The target was a TF-B3 domain-containing protein from Malvaceae.

Target sequence: MENSGARNKKIKAEHDDINDPWCIKKKLCQSDISGGLSRLLLGSDCVESHILPFWNDDQIAKIKEGLPVTVLDCNTMTEHEMVFKKWNNGANVLMKNWVNDFVKRRELKLGDEIGLFWDNHCSIFKFAVLDQAAS

Starting minibinder sequence: QKYYESAEDFTEEQGEDFFSEFMEAVYKENGGKSYEQIIDEDREEADRLYRKQLKKYLKKLNQ

The two are predicted to dock like this:
């Protein structure tokens, strides 16, 4: 008589509880995995909602030139030094070492889903691979 | 005199230059939609546009 638990899957998948810290989720595009670009493209709405509110004026002032950041890969427990930059065309990117330290090292593929969030207490980004594409 | 088979042969500066050119081409060819907007609306189309423009860029470099 109890089989209607599927009604709220969306709430569980979207995150709004303390068990799902991955507020930025992205399925990787071809441009994210190309070796020559060496950057992860982040959506403007995600950056404005989940990153910029934590940063002070000095950090925000540096994003046009490139803000040095540490990214912890939570699956492997390794730290990687990268740069958060807003390019002149408006794109927000995590760059420097993206291909070598993530795409190649983790063998990331088109359609893989990654998670990212800014941990303001530790002042670092945290990264994980949440789901691997079936392709 | 180098031959480029893929974007993996690019330096960081070449990759950044290509992507800036790519974003501009996408904007002009798609009625003023940015690449980011196309990703949000139709990721498969965004990937098709990327592969198309990369192929063009590689042909230009290899001539």
């Amino acid at each position: 008589m109890e089989n209607s638990g599927a009604r709220n899957k969306k709430i569980k998948a979207e995150h709004d509880d303390i068990n799902d810290p991955w507020c930025i989720k992205k399925k990787l595009c071809q441009s994210d995995i190309s070796g020559g670009l060496s950057r992860l493209l982040l959506g403007s709405d995600c950056v404005e909602s989940h990153i910029l509110p934590f940063w002070n004026d000095d950090q925000i002032a540096k994003i046009k030139e490139g803000l040095p950041v540490t990214v912890l890969d939570c699956n492997t427990m390794t730290e990687h030094e990268m740069v958060f930059k807003k390019w002149n065309n408006g794109a927000n990117v995590l760059m420097k070492n993206w291909v070598n330290d993530f795409v190649k090292r983790r063998e990331l593929k088109l359609g893989d889903e990654i998670g990212l969030f800014w941990d303001n207490h530790c002042s670092i980004f945290k990264f994980a691979v949440l789901d691997q594409a079936a392709s | 005199q180098k031959y480029y088979e893929s974007a993996e042969d690019f330096t960081e500066e070449q990759g950044e230059d290509f992507f800036s050119e790519f974003m501009e081409a996408v904007y002009k060819e798609n009625g003023g939609k940015s690449y980011e907007q196309i990703i949000d609306e139709d990721r498969e189309e965004a990937d098709r546009l990327y592969r198309k423009q990369l192929k063009k860029y590689l042909k230009k470099l290899n001539q």

All structures were computed rather than measured, as was every judgement that a mutation strengthened, weakened or preserved binding.

## Candidate 1

F10M and G15M, applied to the starting binder, yielded a much looser predicted binder. Binder loop residue Phe10 had rested against target Gly36, while Gly15, in helix 2, had grazed Gly36 and Leu37. The variant could not be placed reliably on the target. Losing the ring or crowding the glycine site could have been responsible, and the pair was discarded.

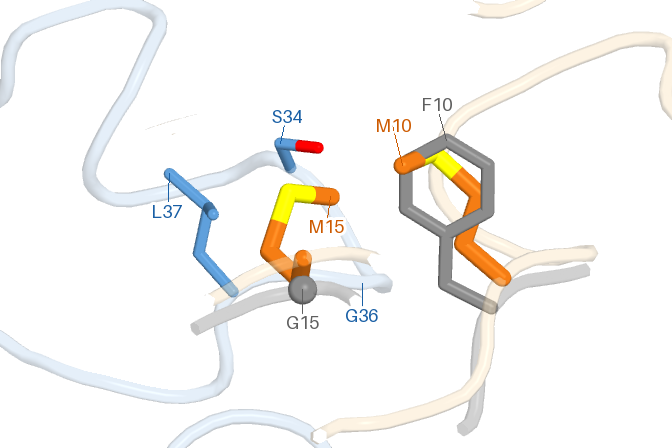
F10M and G15M are laid onto the earlier pose near target Ser34, Gly36 and Leu37, with old side chains gray, new ones orange and target residues blue. Throughout, dashed lines are the polar contacts of just the one model drawn; only those that persist from model to model count as bonds in the text.

## Candidate 2

The S20T and Y50F variant was a stronger predicted binder than the starting design. In binder helix 4, Phe50 kept the tyrosine's contacts with target Gln30, Ser31, Ser34 and Leu37 but gave up its hydrogen bond to Ser34, suggesting that the ring mattered more than the hydroxyl. Binder Thr20 brushed target Asn89, whereas serine had lacked a steady partner. Both mutations were carried forward.

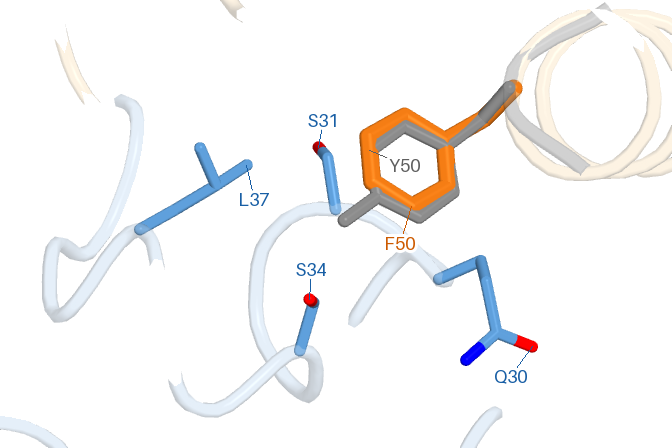
Y50F is shown with target Gln30, Ser31, Ser34 and Leu37.

## Candidate 3

The E36I and R43E variant was expected to bind far less avidly than the best design so far. In binder helix 4, Glu43 turned an unfavorable charge pairing with target Lys27 into a salt bridge, but lost contact with Cys29. In helix 3, Ile36 could not replace the glutamate's hydrogen bond to target Ser44. These losses may have outweighed the new ion pair, and neither mutation was kept.

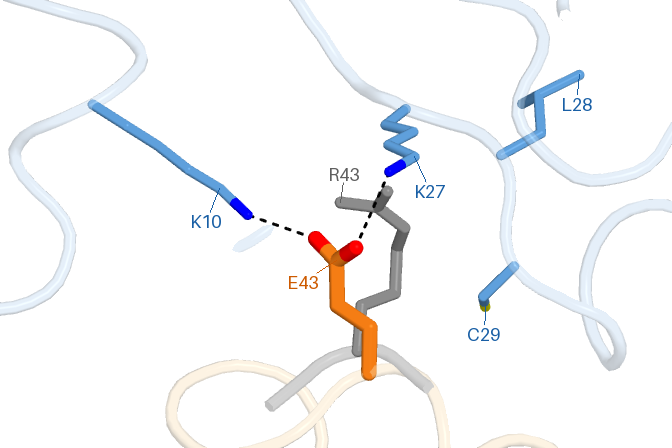
R43E is shown with target Lys27, Leu28 and Cys29.

## Candidate 4

When the binder took on A7Q, I39E and D47N, its predicted engagement was enhanced. Glu39, in binder helix 3, stayed against target Cys29 and added a salt bridge to Lys26, although it lay near the like-charged Asp32. Binder Asn47 preserved the aspartate's hydrogen bond to the target Gln30 backbone. Backbone bonding between binder position 7 and target Gly36 disappeared, as did the hydrogen bond from binder Tyr35 to target Ser31. The salt bridge was a plausible source of the gain, though its share was not isolated. All three mutations were retained.

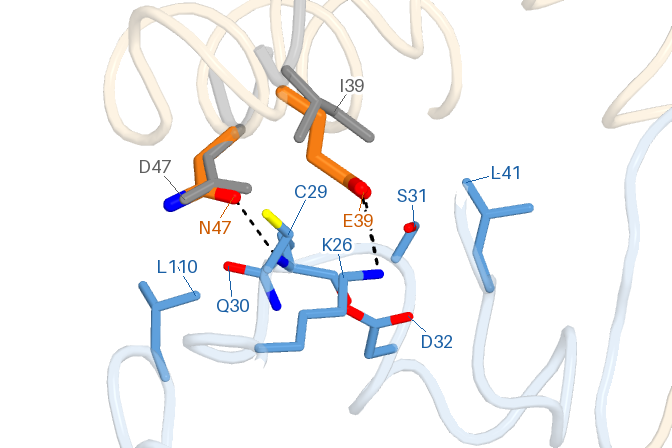
D47N and I39E are shown with target Lys26, Cys29, Gln30 and Asp32.

## Candidate 5

Grafting F10L onto the best design so far greatly loosened its modelled grip. Binder Phe10 had lain against target Gly36 and Leu37, whereas leucine only skimmed Gly36. Helix 2 of the binder also lost contacts with target Asn88, Ala91 and Met95. A flat ring probably covered the exposed backbone at the glycine better than a branched side chain could, so Phe10 stayed.

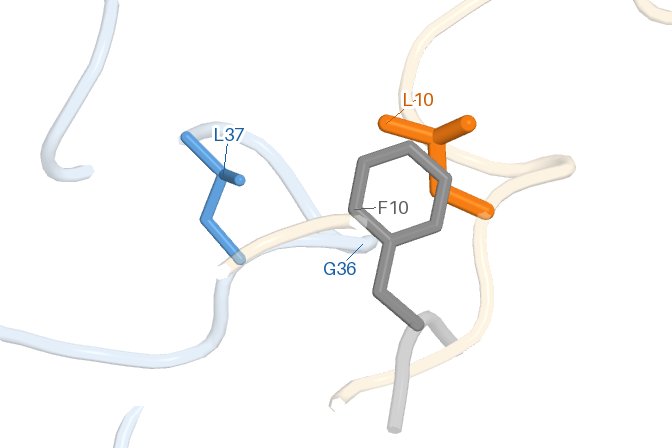
F10L is shown with target Gly36 and Leu37.

## Candidate 6

E8D and E24A together yielded a binder predicted to be roughly equivalent to the best design so far. Binder loop position 8 grazed target Gly35 and Gly36 with either acid, and position 24, in helix 2, had no lasting target contact before or after. Both sites appeared peripheral, and the mutations were not adopted.

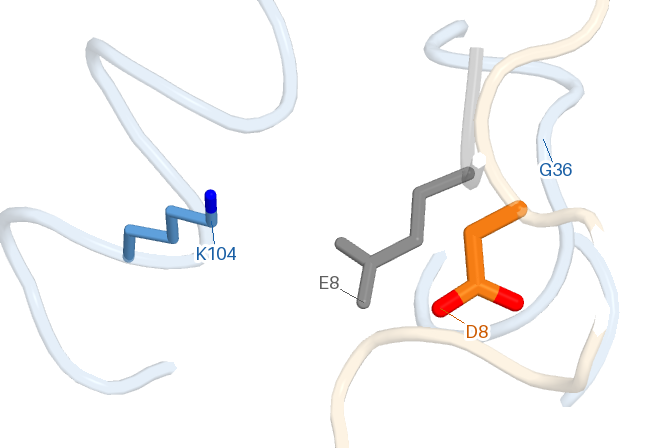
E8D is shown with target Gly36 and Lys104.

## Candidate 7

The E39Q variant was a much weaker predicted binder than the best design so far. Glutamine resembles glutamate in size but carries no charge. Binder residue 39 lost its salt bridge to target Lys26 and its contact with Cys29, and merely brushed Gly35 in a shifted pose. The charge therefore seemed to help position the binder, despite the nearby target Asp32. Glu39 was kept.

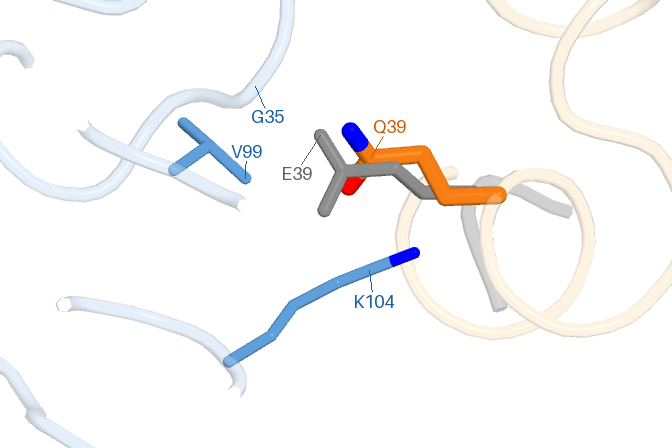
E39Q is shown near target Gly35, Val99 and Lys104, with the old binder laid onto the new pose.

## Candidate 8

The E12D variant was computed to bind far less avidly than the best design so far. Glu12, in binder helix 2, had lain along target Met95 and Lys96 and formed a salt bridge with the lysine. Aspartate held neither partner, and contacts with target Gly36, Asn88 and Ala91 were lost elsewhere. With the same charge but one less methylene, it probably lacked the reach. Glu12 remained.

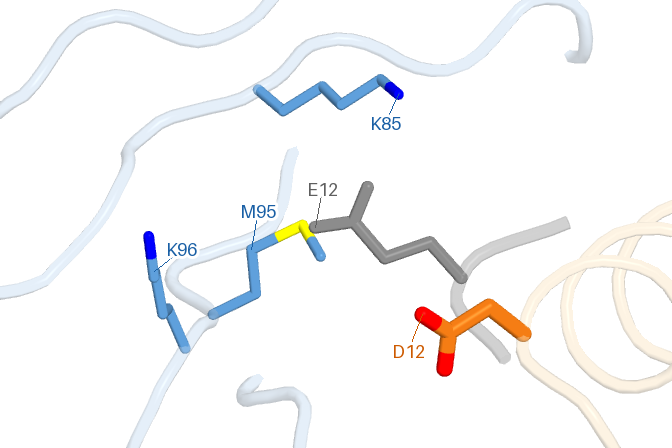
E12D is shown with target Lys85, Met95 and Lys96.

## Candidate 9

When the binder took on F50Y, its predicted engagement was severely impaired. The restored hydroxyl again hydrogen-bonded to target Ser34, but the pose shifted, and binder Phe10, Glu12 and Glu16 lost contacts with target Gly36, Met95 and Asn88, respectively. Accommodating the hydroxyl may have cost more than its bond returned. Phe50 was retained, consistent with candidate 2.

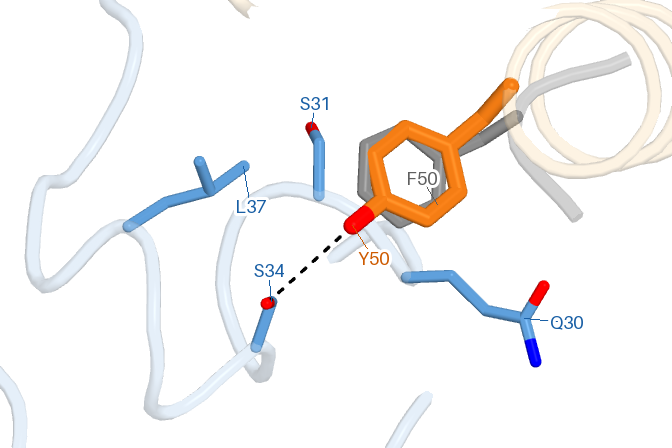
F50Y is shown with target Gln30, Ser31, Ser34 and Leu37.

## Candidate 10

Grafting E8D alone onto the best design so far left its modelled grip essentially unchanged. Binder Glu8 had skimmed target Gly35 and Gly36, and aspartate still skimmed Gly35. Shortening an acid seemed harmless here, where, unlike at position 12, it had no salt bridge to maintain. The mutation was not carried forward.

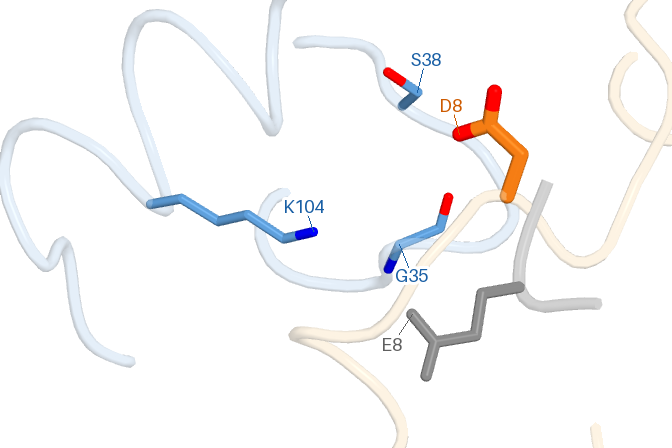
E8D is shown with target Gly35, Ser38 and Lys104.

## Candidate 11

F19Q, applied to the best design so far, yielded a tighter predicted binder. Phe19, in binder helix 2, had made nonpolar contacts with target Leu41, Trp87 and Ala91. Glutamine kept the Trp87 contact and added a hydrogen bond to Arg39. Nearby, binder Glu16 gained hydrogen bonds to target Asn88 and Asn89, although binder Arg51 lost its hold on target Gln30. The slimmer, polar side chain may have let the helix settle against this partly polar surface. F19Q was adopted.

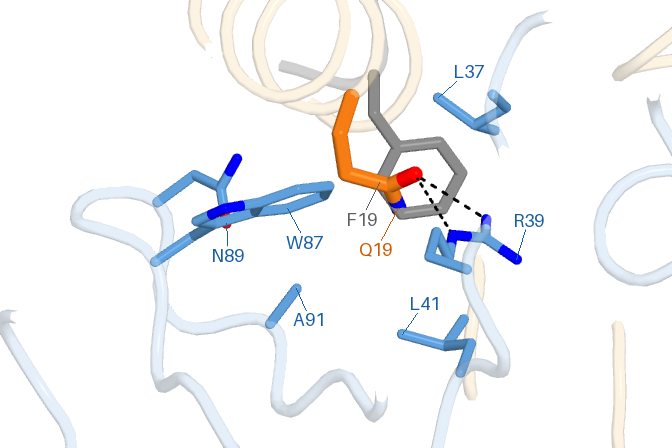
F19Q is shown with target Arg39, Leu41, Trp87 and Ala91.

## Candidate 12

The F50L variant was a much weaker predicted binder than the best design so far. Leucine still met target Gln30 and Ser31 but no longer reached Ser34, and binder Thr20 lost contact with target Asn89. Contacts gained elsewhere did not compensate. Taken with the tyrosine result, this suggested that the site preferred a broad ring without a hydroxyl, and Phe50 stayed.

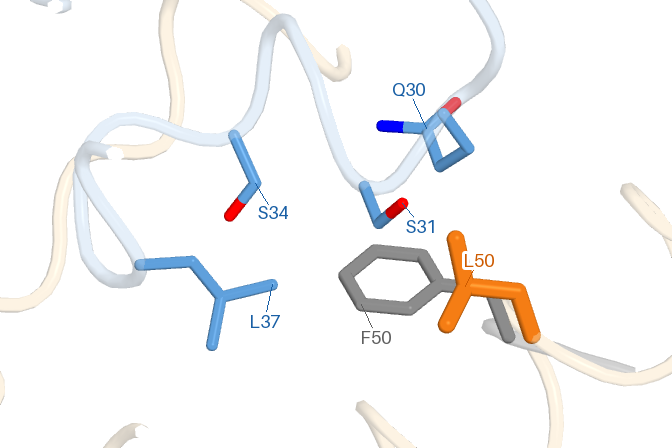
F50L is shown with target Gln30, Ser31, Ser34 and Leu37.

## Candidate 13

The E16Q, R43F and N47R variant was expected to bind far less avidly than the best design so far. Binder Glu16 had leaned on target Trp87 and hydrogen-bonded to Asn88 and Asn89. Binder Arg43 had lain against target Lys27 and Cys29, and Asn47 had bonded to the target Gln30 backbone. No dependable pose emerged, so the damage could not be assigned to any one mutation. The set was dropped.

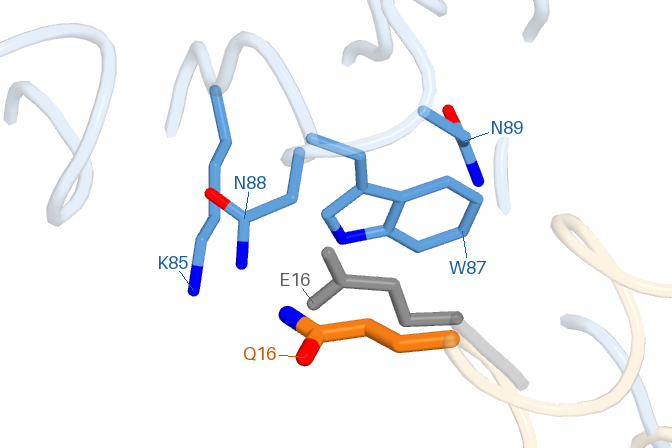
E16Q is laid onto the earlier pose near target Trp87, Asn88 and Asn89.

## Candidate 14

When the binder took on Y4S, E16I and N47L, its predicted engagement was severely impaired. Tyr4, in binder helix 1, had only grazed target Gln30. The nonpolar replacements at 16 and 47, however, could not offer side-chain hydrogen bonds to target Asn88 and Gln30. This was a plausible explanation, but the modelled placement was too uncertain to confirm it. None of the mutations was kept.

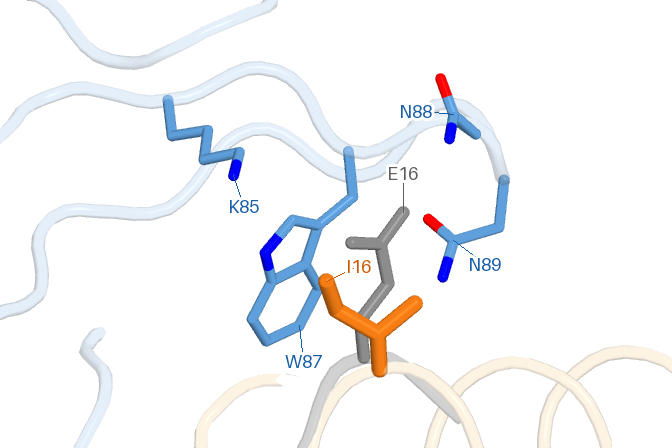
E16I is laid onto the earlier pose near target Trp87, Asn88 and Asn89.

## Candidate 15

Grafting F10G, E16F and M23P onto the best design so far greatly loosened its modelled grip. Glycine removed the binder ring that covered target Gly36 and Leu37, and phenylalanine removed the carboxylate beside target Asn88. Proline replaced a methionine that had touched target Asn89, and could also have distorted binder helix 2. No reliable complex was obtained to distinguish these possible causes, and the set was discarded.

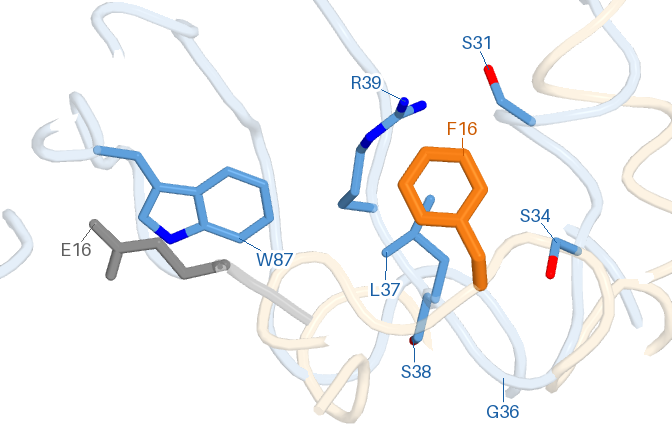
E16F is laid onto the earlier pose, with target Gly36, Leu37, Arg39 and Trp87 among the residues drawn.

## Candidate 16

E8L, G15W and R51M, applied together, yielded a much looser predicted binder than the best design so far. Binder Trp15 and Met51 made fuller contact with target Leu37 and Gln30, respectively, than their predecessors had, while Leu8 only brushed target Ser34, Gly35 and Gly36. However, binder Phe10 lost both its packing and its backbone hydrogen bond with target Gly36, and Glu12 lost contact with target Met95. The added bulk may have displaced the binder loop, though no single mutation could be blamed. These mutations were not retained.

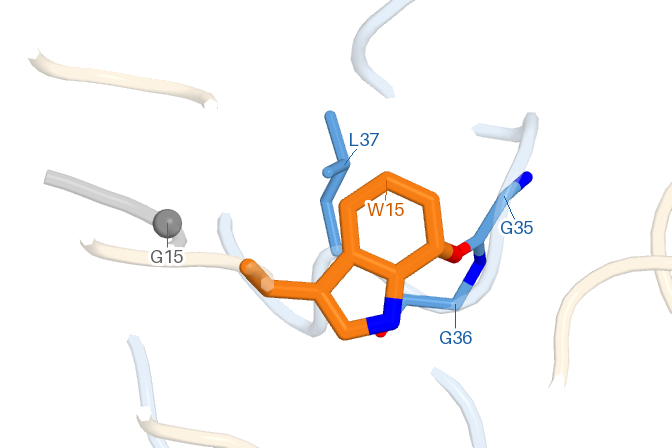
G15W is shown with target Gly35, Gly36 and Leu37.

## What the target favored

The best design overall was candidate 11, which carried A7Q, F19Q, S20T, I39E, D47N and Y50F. Its interface was modelled with confidence, and it was predicted to bind far better than the starting design.

Final sequence: QKYYESQEDFTEEQGEDFQTEFMEAVYKENGGKSYEQIEDEDREEANRLFRKQLKKYLKKLNQ

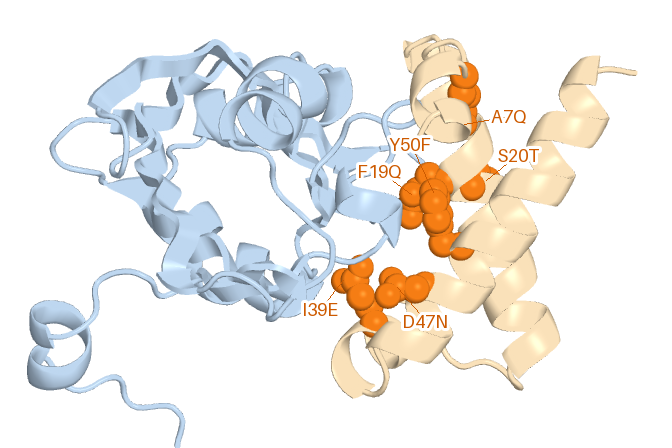
The final complex is shown with the target pale blue, the binder pale orange and side chains that differ from the start as orange spheres.

The predictions favored phenylalanine at binder position 10, over target Gly36 and Leu37, and at position 50, against target Gln30, Ser31 and Ser34. They favored glutamate at 12 for its reach to target Lys96 and at 39 for its charge beside target Lys26. At 19, glutamine, which touched target Trp87 while bonding to Arg39, was preferred to phenylalanine.

Binder Glu16, Thr20, Glu36 and Asn47 supplied hydrogen bonds to target Asn88, Asn89, Ser44 and Gln30, respectively. Polar side chains appeared to suit these positions, although they were changed only in combination with others. Binder positions 8 and 24 tolerated the modest changes seen in candidate 6.

The predictions argued against leucine at either aromatic site, a hydroxyl on the ring at 50, a shorter acid at 12 and a neutral amide at 39. More tentatively, they disfavored bulk at 15 and proline within helix 2. A new salt bridge or hydrogen bond was no guarantee of better predicted binding when established contacts were lost along with it.